The target was the histidine-containing phosphotransfer protein 4-like of Alnus glutinosa: MASKSLEQQIATIRQSLFTEELILDEQFAKLEELEGEDDPNFAENFANIYLSESTKYIDTIEQTFEAIALDVAKLDECLDSFQRDSACLGANKVIIEITKMLHCCRRGDMEG

The starting design was a minibinder of 64 residues: MFKKLKKSFLFIKIILVKLQLYFQVKKIVKNNDDDDVEEKVEKLIKKYDKEYKKLLKKAKKLEN

This is the structural model for those sequences.
Amino acid sequence: MASKSLEQQIATIRQSLFTEELILDEQFAKLEELEGEDDPNFAENFANIYLSESTKYIDTIEQTFEAIALDVAKLDECLDSFQRDSACLGANKVIIEITKMLHCCRRGDMEG
Amino acid sequence: MFKKLKKSFLFIKIILVKLQLYFQVKKIVKNNDDDDVEEKVEKLIKKYDKEYKKLLKKAKKLEN
Repeated sequence: MASKSLEQQIATIRQSLFTEELILDEQFAKLEELEGEDDPNFAENFANIYLSESTKYIDTIEQTFEAIALDVAKLDECLDSFQRDSACLGANKVIIEITKMLHCCRRGDMEG
Repeated sequence: MFKKLKKSFLFIKIILVKLQLYFQVKKIVKNNDDDDVEEKVEKLIKKYDKEYKKLLKKAKKLEN
């Protein structure tokens, strides 16, 4: 019925995030397990707050890209905050890409 | 330098699209037990798939 199809879709998406794409790491899985079935909303609420805040980080980064001169210090500060939040959630692949961006910030100025 | 920076930024957007989809689907399923929940989920999947493909195309254009 409808719930079985939805459960399969959710499981497929989750498997992609953890196994195939390695986007979420064991930190997030521990958050889910620690909350258990008694309080499952905390991990999801934390994730939704993270995703809402990430929209602000994305907007800030885009604003730095549209400026006449790239404000590397502002970008670096934003990326540090974004990476810290990503580590708290266990968004490992976001951490990896932010690290690449931070390396670019340093190479844009000098050898990083 | 700017090209590699923007490529990683596009990958971050792609990752966030997938995370958004997962958590929004879970939220809808938990908050809804009626018959239209499947339609809401399918609309979300289509919306995020369209955005994913758009971002992936941009990222491929920036390949080294």

The site was largely helical. The binder's first helix laid L5, F9, I12 and L16 along a nonpolar surface that included target I58, I61, F65, F82, I98 and M101, then continued past target I23, L17 and I10. Binder lysines formed salt bridges with target E21, E44 and E62, and the second helix rested against target L6.

All structures and effects on binding described here were computed predictions, not measurements. Each mutant was compared with its parent, the best design so far, and its replacements were carried forward only if it improved on that parent.

The first mutant carried M1S, at the binder's N-terminus, where methionine had rested against target C104 and G108. It was a better predicted binder and became the parent. The new serine hydrogen-bonded to target D109, including a link between the two backbones. The smaller residue probably let the end of the chain settle against this target loop.

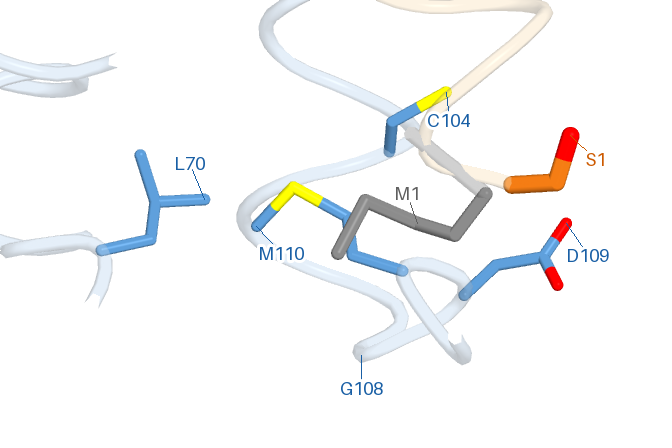
Binder M1S is shown with target L70, C104, G108, D109 and M110, with the old side chain gray, the new one orange and target residues blue. The close-ups each come from a single predicted structure, whose polar contacts are dashed; the text counts only contacts that most of the models share.

Y22D replaced a first-helix tyrosine that lay across target I10, I13, R14 and L17. Predicted affinity stayed about the same. Aspartate only grazed target R14, which suggested that the ring contributed less than its broad contact implied.

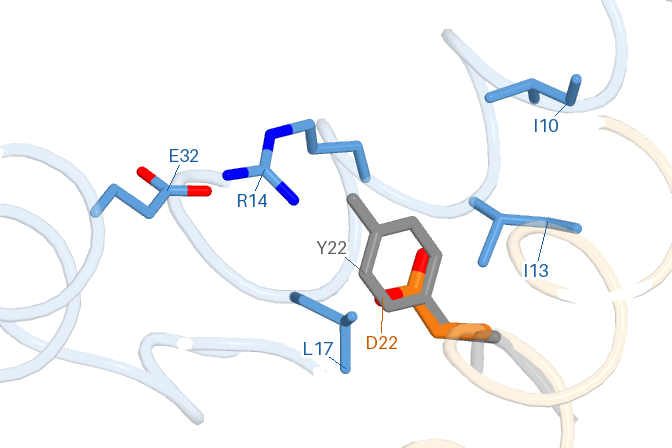
Binder Y22D is shown with target I10, I13, R14 and L17.

In the second helix, E42T replaced a glutamate that had no lasting contact with the target. The change was predicted to be tolerated. Threonine just reached target Q9, probably too lightly to matter.

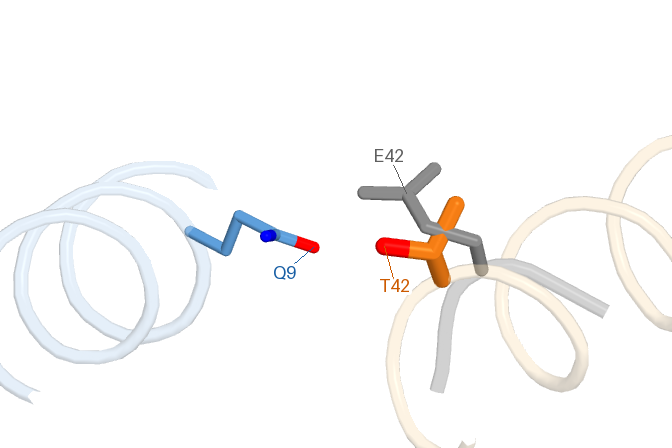
Binder E42T appears beside target Q9.

F2I exchanged a ring at the start of the first helix, which leaned on target F65, for a branched side chain. The mutant was predicted to bind about as well as the parent. Isoleucine lost that contact and merely brushed target L70 and M110, so the ring appeared dispensable.

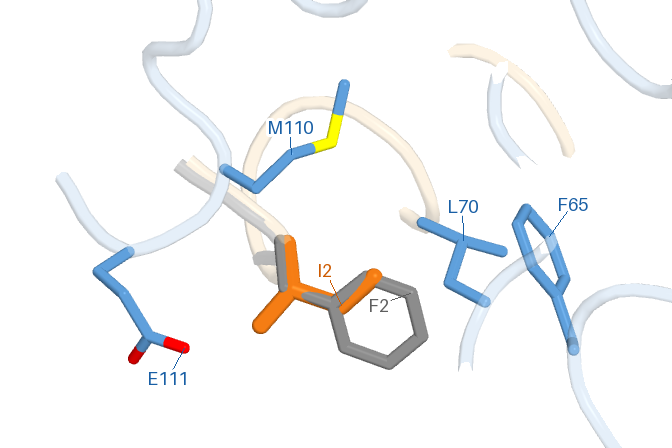
Binder F2I is shown with target F65, L70 and M110.

K26R altered a first-helix lysine that touched target I10. The predicted effect was neutral. Arginine formed salt bridges with target E32 and E35 instead. Exposed ion pairs compete with water, and any gain may also have been offset by lost packing against target I10.

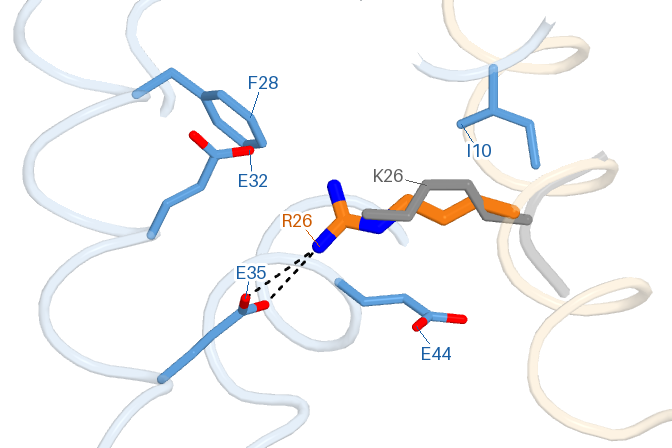
Binder K26R is drawn with target I10, E32 and E35.

E42I placed a nonpolar residue where the second-helix glutamate had no steady target partner. Predicted affinity hardly moved. Isoleucine found no partner either, consistent with a position outside the working interface.

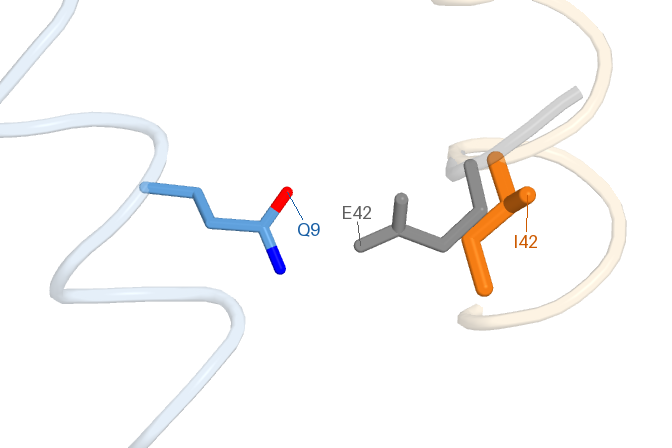
Binder E42I appears beside target Q9.

Farther along that helix, K50A shortened a lysine with no persistent target contact. The replacement was predicted to be tolerated. Alanine also lay clear of the target, presumably too far away to influence it.

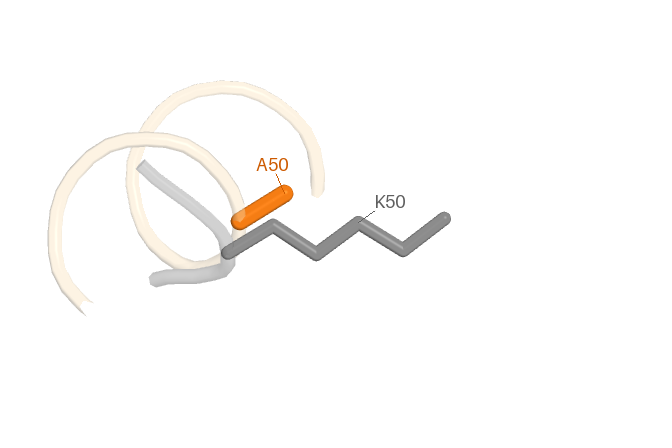
Binder K50A is shown with no target residue near enough to draw.

K26A and K30R were made together in the first helix. Binder K26 had touched target I10, while binder K30 had a hydrogen bond to target N41 and a salt bridge to target E44. The pair left predicted binding essentially unchanged. Alanine only skimmed target E44, while arginine kept the salt bridge and lay against target N41, apparently standing in for lysine.

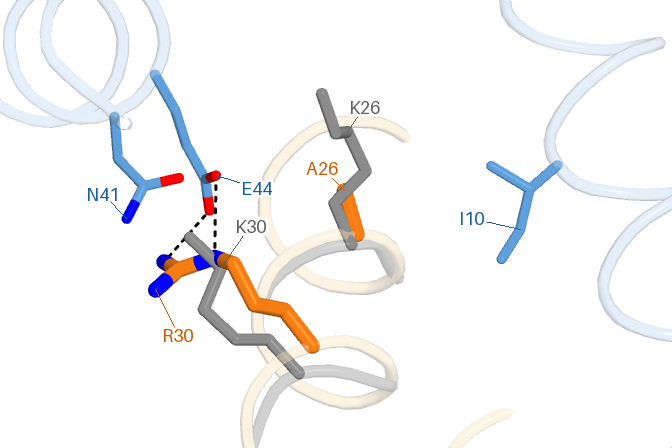
Binder K26A and K30R are shown with target I10, N41 and E44.

Y22L substituted leucine for the tyrosine spanning target I10, I13, R14 and L17. This mutant was a comparable predicted binder. Leucine kept those contacts except the one with target I10. Since aspartate had fared similarly, the retained packing was unlikely to be the explanation.

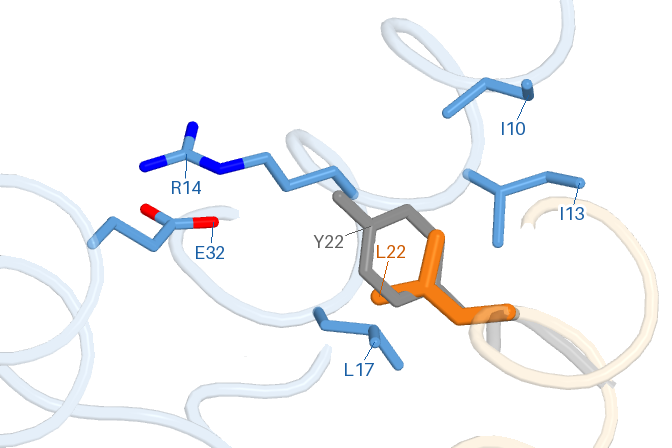
Binder Y22L is drawn with target I10, I13, R14 and L17.

F2H and Q20L changed first-helix residues that met target F65 and L51, respectively. Together they were predicted to be neutral. Histidine left target F65 and made only faint contact with target L70, E111 and G112, while leucine stayed against target L51. Either both changes mattered little or their effects cancelled.

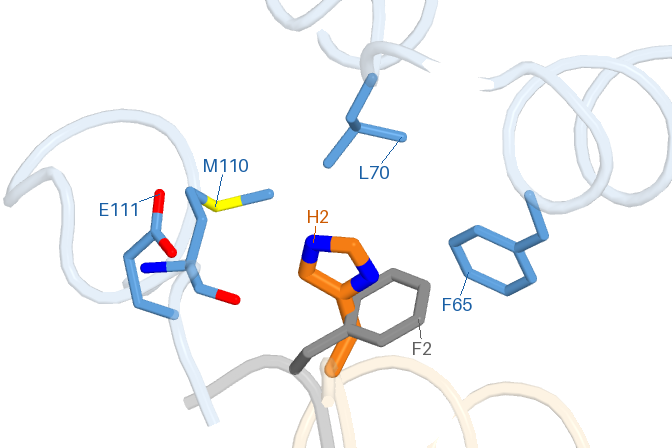
Binder F2H is shown with target F65, L70 and E111.

K13L was combined with E42K. Binder K13, in the first helix, had lain against target I58 and paired with target E62, whereas binder E42 had no regular partner. Predicted affinity held level. Leucine preserved the nonpolar contact without the salt bridge, and the new lysine did not engage the target. The ion pair seemed unnecessary, at least in this combination.

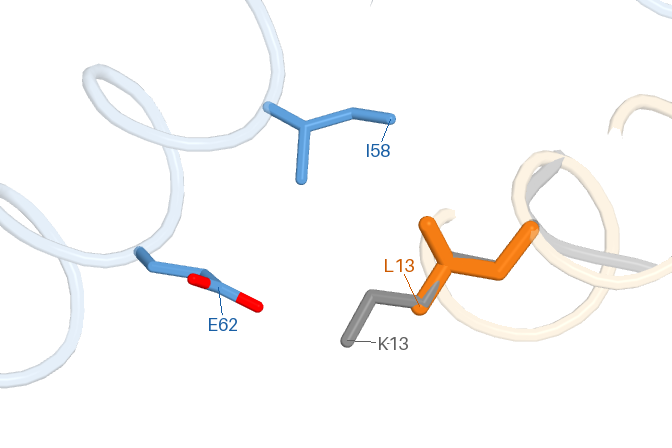
Binder K13L appears with target I58 and E62.

L16F enlarged a residue midway along the first helix that touched target S54 and I58. The mutant was predicted to bind much like the parent. The ring additionally reached target Y50, L51, F82 and V94, but binder K13 and K18 lost packing against target I58 and I23, respectively. The pocket apparently accepted the bulk, perhaps at a cost to its neighbors.

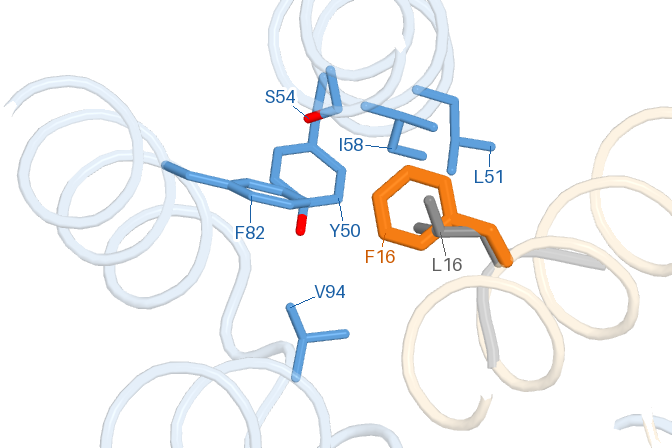
Binder L16F is shown among target Y50, L51, S54, I58, F82 and V94.

I45M replaced a second-helix isoleucine that scarcely reached target Q9. No appreciable change in binding was predicted. Methionine made the same marginal contact, so its flexibility seemed to offer nothing here.

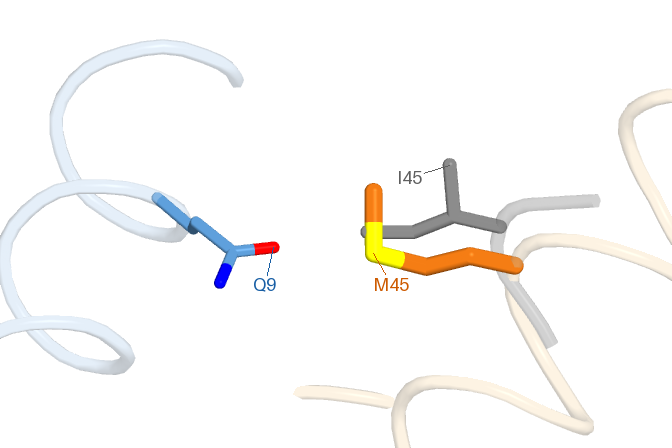
Binder I45M is drawn beside target Q9.

E38K reversed the charge of a second-helix residue lying against target A2 and L6. The reversal was predicted to be tolerated. Lysine still met target L6, though not target A2, suggesting a contact that relied on the side chain's hydrocarbon portion more than its charge.

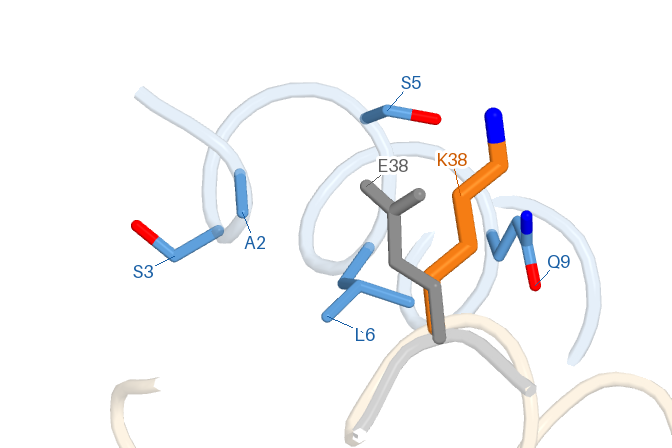
Binder E38K is shown with target A2, S3, S5, L6 and Q9.

I15S put a small polar residue in place of a first-helix isoleucine that contacted target I23, K93 and V94. Predicted affinity rose, and this mutant, which retained M1S, became the parent. Serine still touched target I23 and K93, while binder I12 now reached target V94 and binder S8 gained packing against target E97. Removing a bulky, branched side chain may have let the helix seat more snugly.

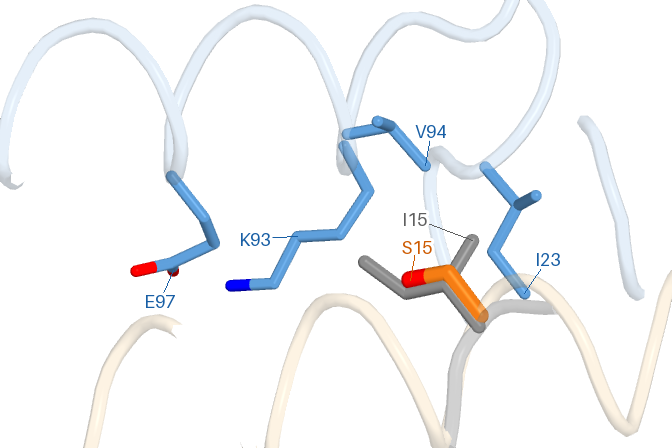
Binder I15S appears with target I23, K93, V94 and E97.

V29L and V41M enlarged a valine in each helix. Binder V29 had touched target A2 and I10, and binder V41 had touched target L6. The mutant was a poorer predicted binder and was discarded. Leucine kept the same partners and methionine added target I10, but binder K26 lost its contact with that residue and binder E38 lost a hydrogen bond to target S3. Crowding was a plausible cause, although neither replacement could be blamed alone.

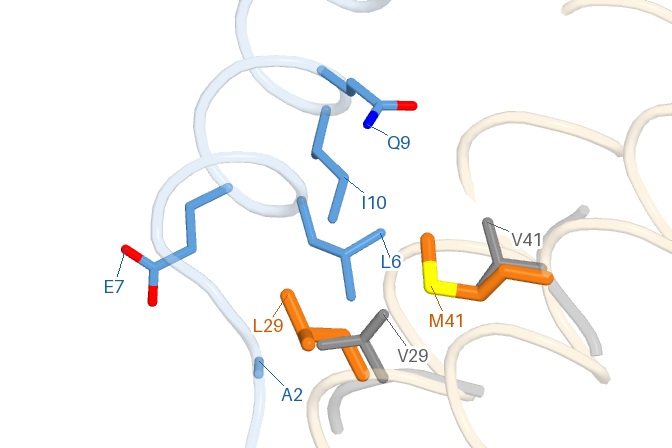
Binder V29L and V41M are shown with target A2, L6 and I10.

K30R was then made by itself, at the lysine that hydrogen-bonded to target N41 and paired with target E44. It was predicted to be neutral. Arginine again rested on target N41 and maintained the salt bridge, so either basic residue seemed to serve.

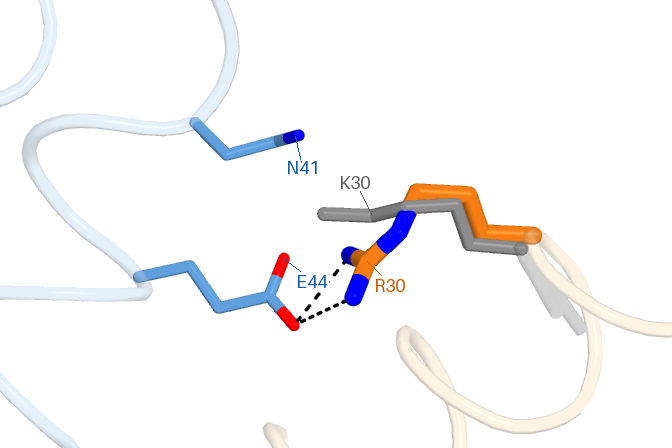
Binder K30R is drawn with target N41 and E44.

K4E and K18R replaced two first-helix lysines. Binder K4 had only grazed target C104, while binder K18 had lain against target E21 and I23, forming a salt bridge with the glutamate. The pair was predicted to be advantageous and was kept. The new glutamate had no stable target contact, arginine retained the lysine's partners, and binder F11 gained contact with target K93. These contacts did not clearly explain the improvement, and neither replacement was tested alone.

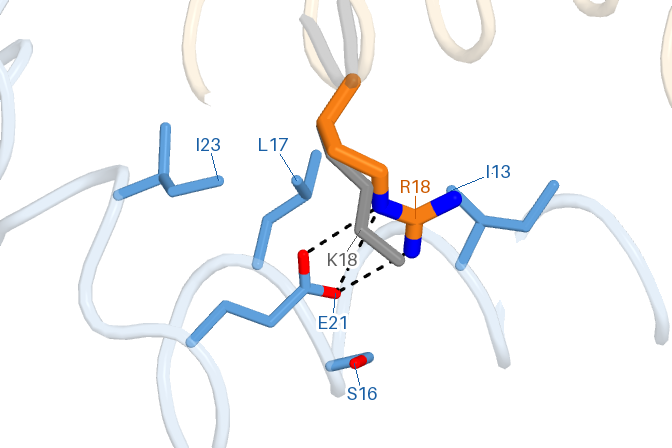
Binder K18R is shown with target L17, E21 and I23.

The best design overall carried M1S, K4E, I15S and K18R. It was a far better predicted binder than the starting design, and its interface was modelled with confidence.

Its sequence was: SFKELKKSFLFIKISLVRLQLYFQVKKIVKNNDDDDVEEKVEKLIKKYDKEYKKLLKKAKKLEN

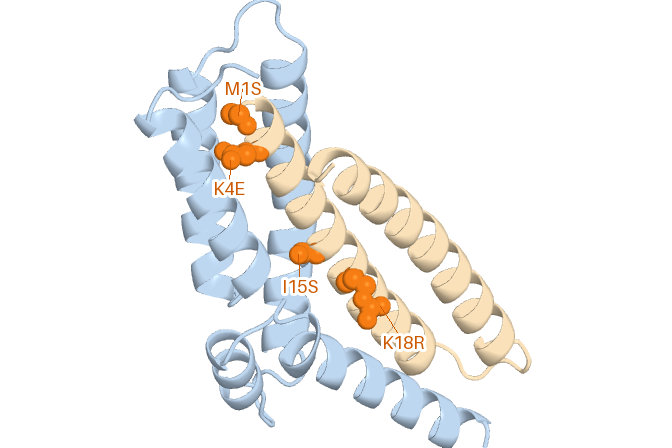
The final complex is shown with the target pale blue, the binder pale orange and the side chains that differ from the start as orange spheres.

For this target, the predictions favored a long helix with a nonpolar face. Binder L5, F9, I12 and L16 covered the surface around target I58, F65, F82 and M101, while binder L19 and F23 extended that face toward target L24 and F28. Their importance was inferred from contacts, since only position 16 was varied, and it accepted leucine or phenylalanine. Basic side chains at binder positions 18 and 30 complemented target E21 and E44.

The predicted gains came from serine at binder position 1, beside target D109, from serine at position 15, against target I23 and K93, and from glutamate at position 4 together with arginine at 18. Binder positions 2, 22, 26, 38, 42, 45 and 50 were permissive for the residues tried, and extra contacts or salt bridges did not by themselves raise predicted affinity. What the predictions argued against was enlarging binder V29 and V41 together, where compact nonpolar side chains appeared to fit target L6 and I10 better.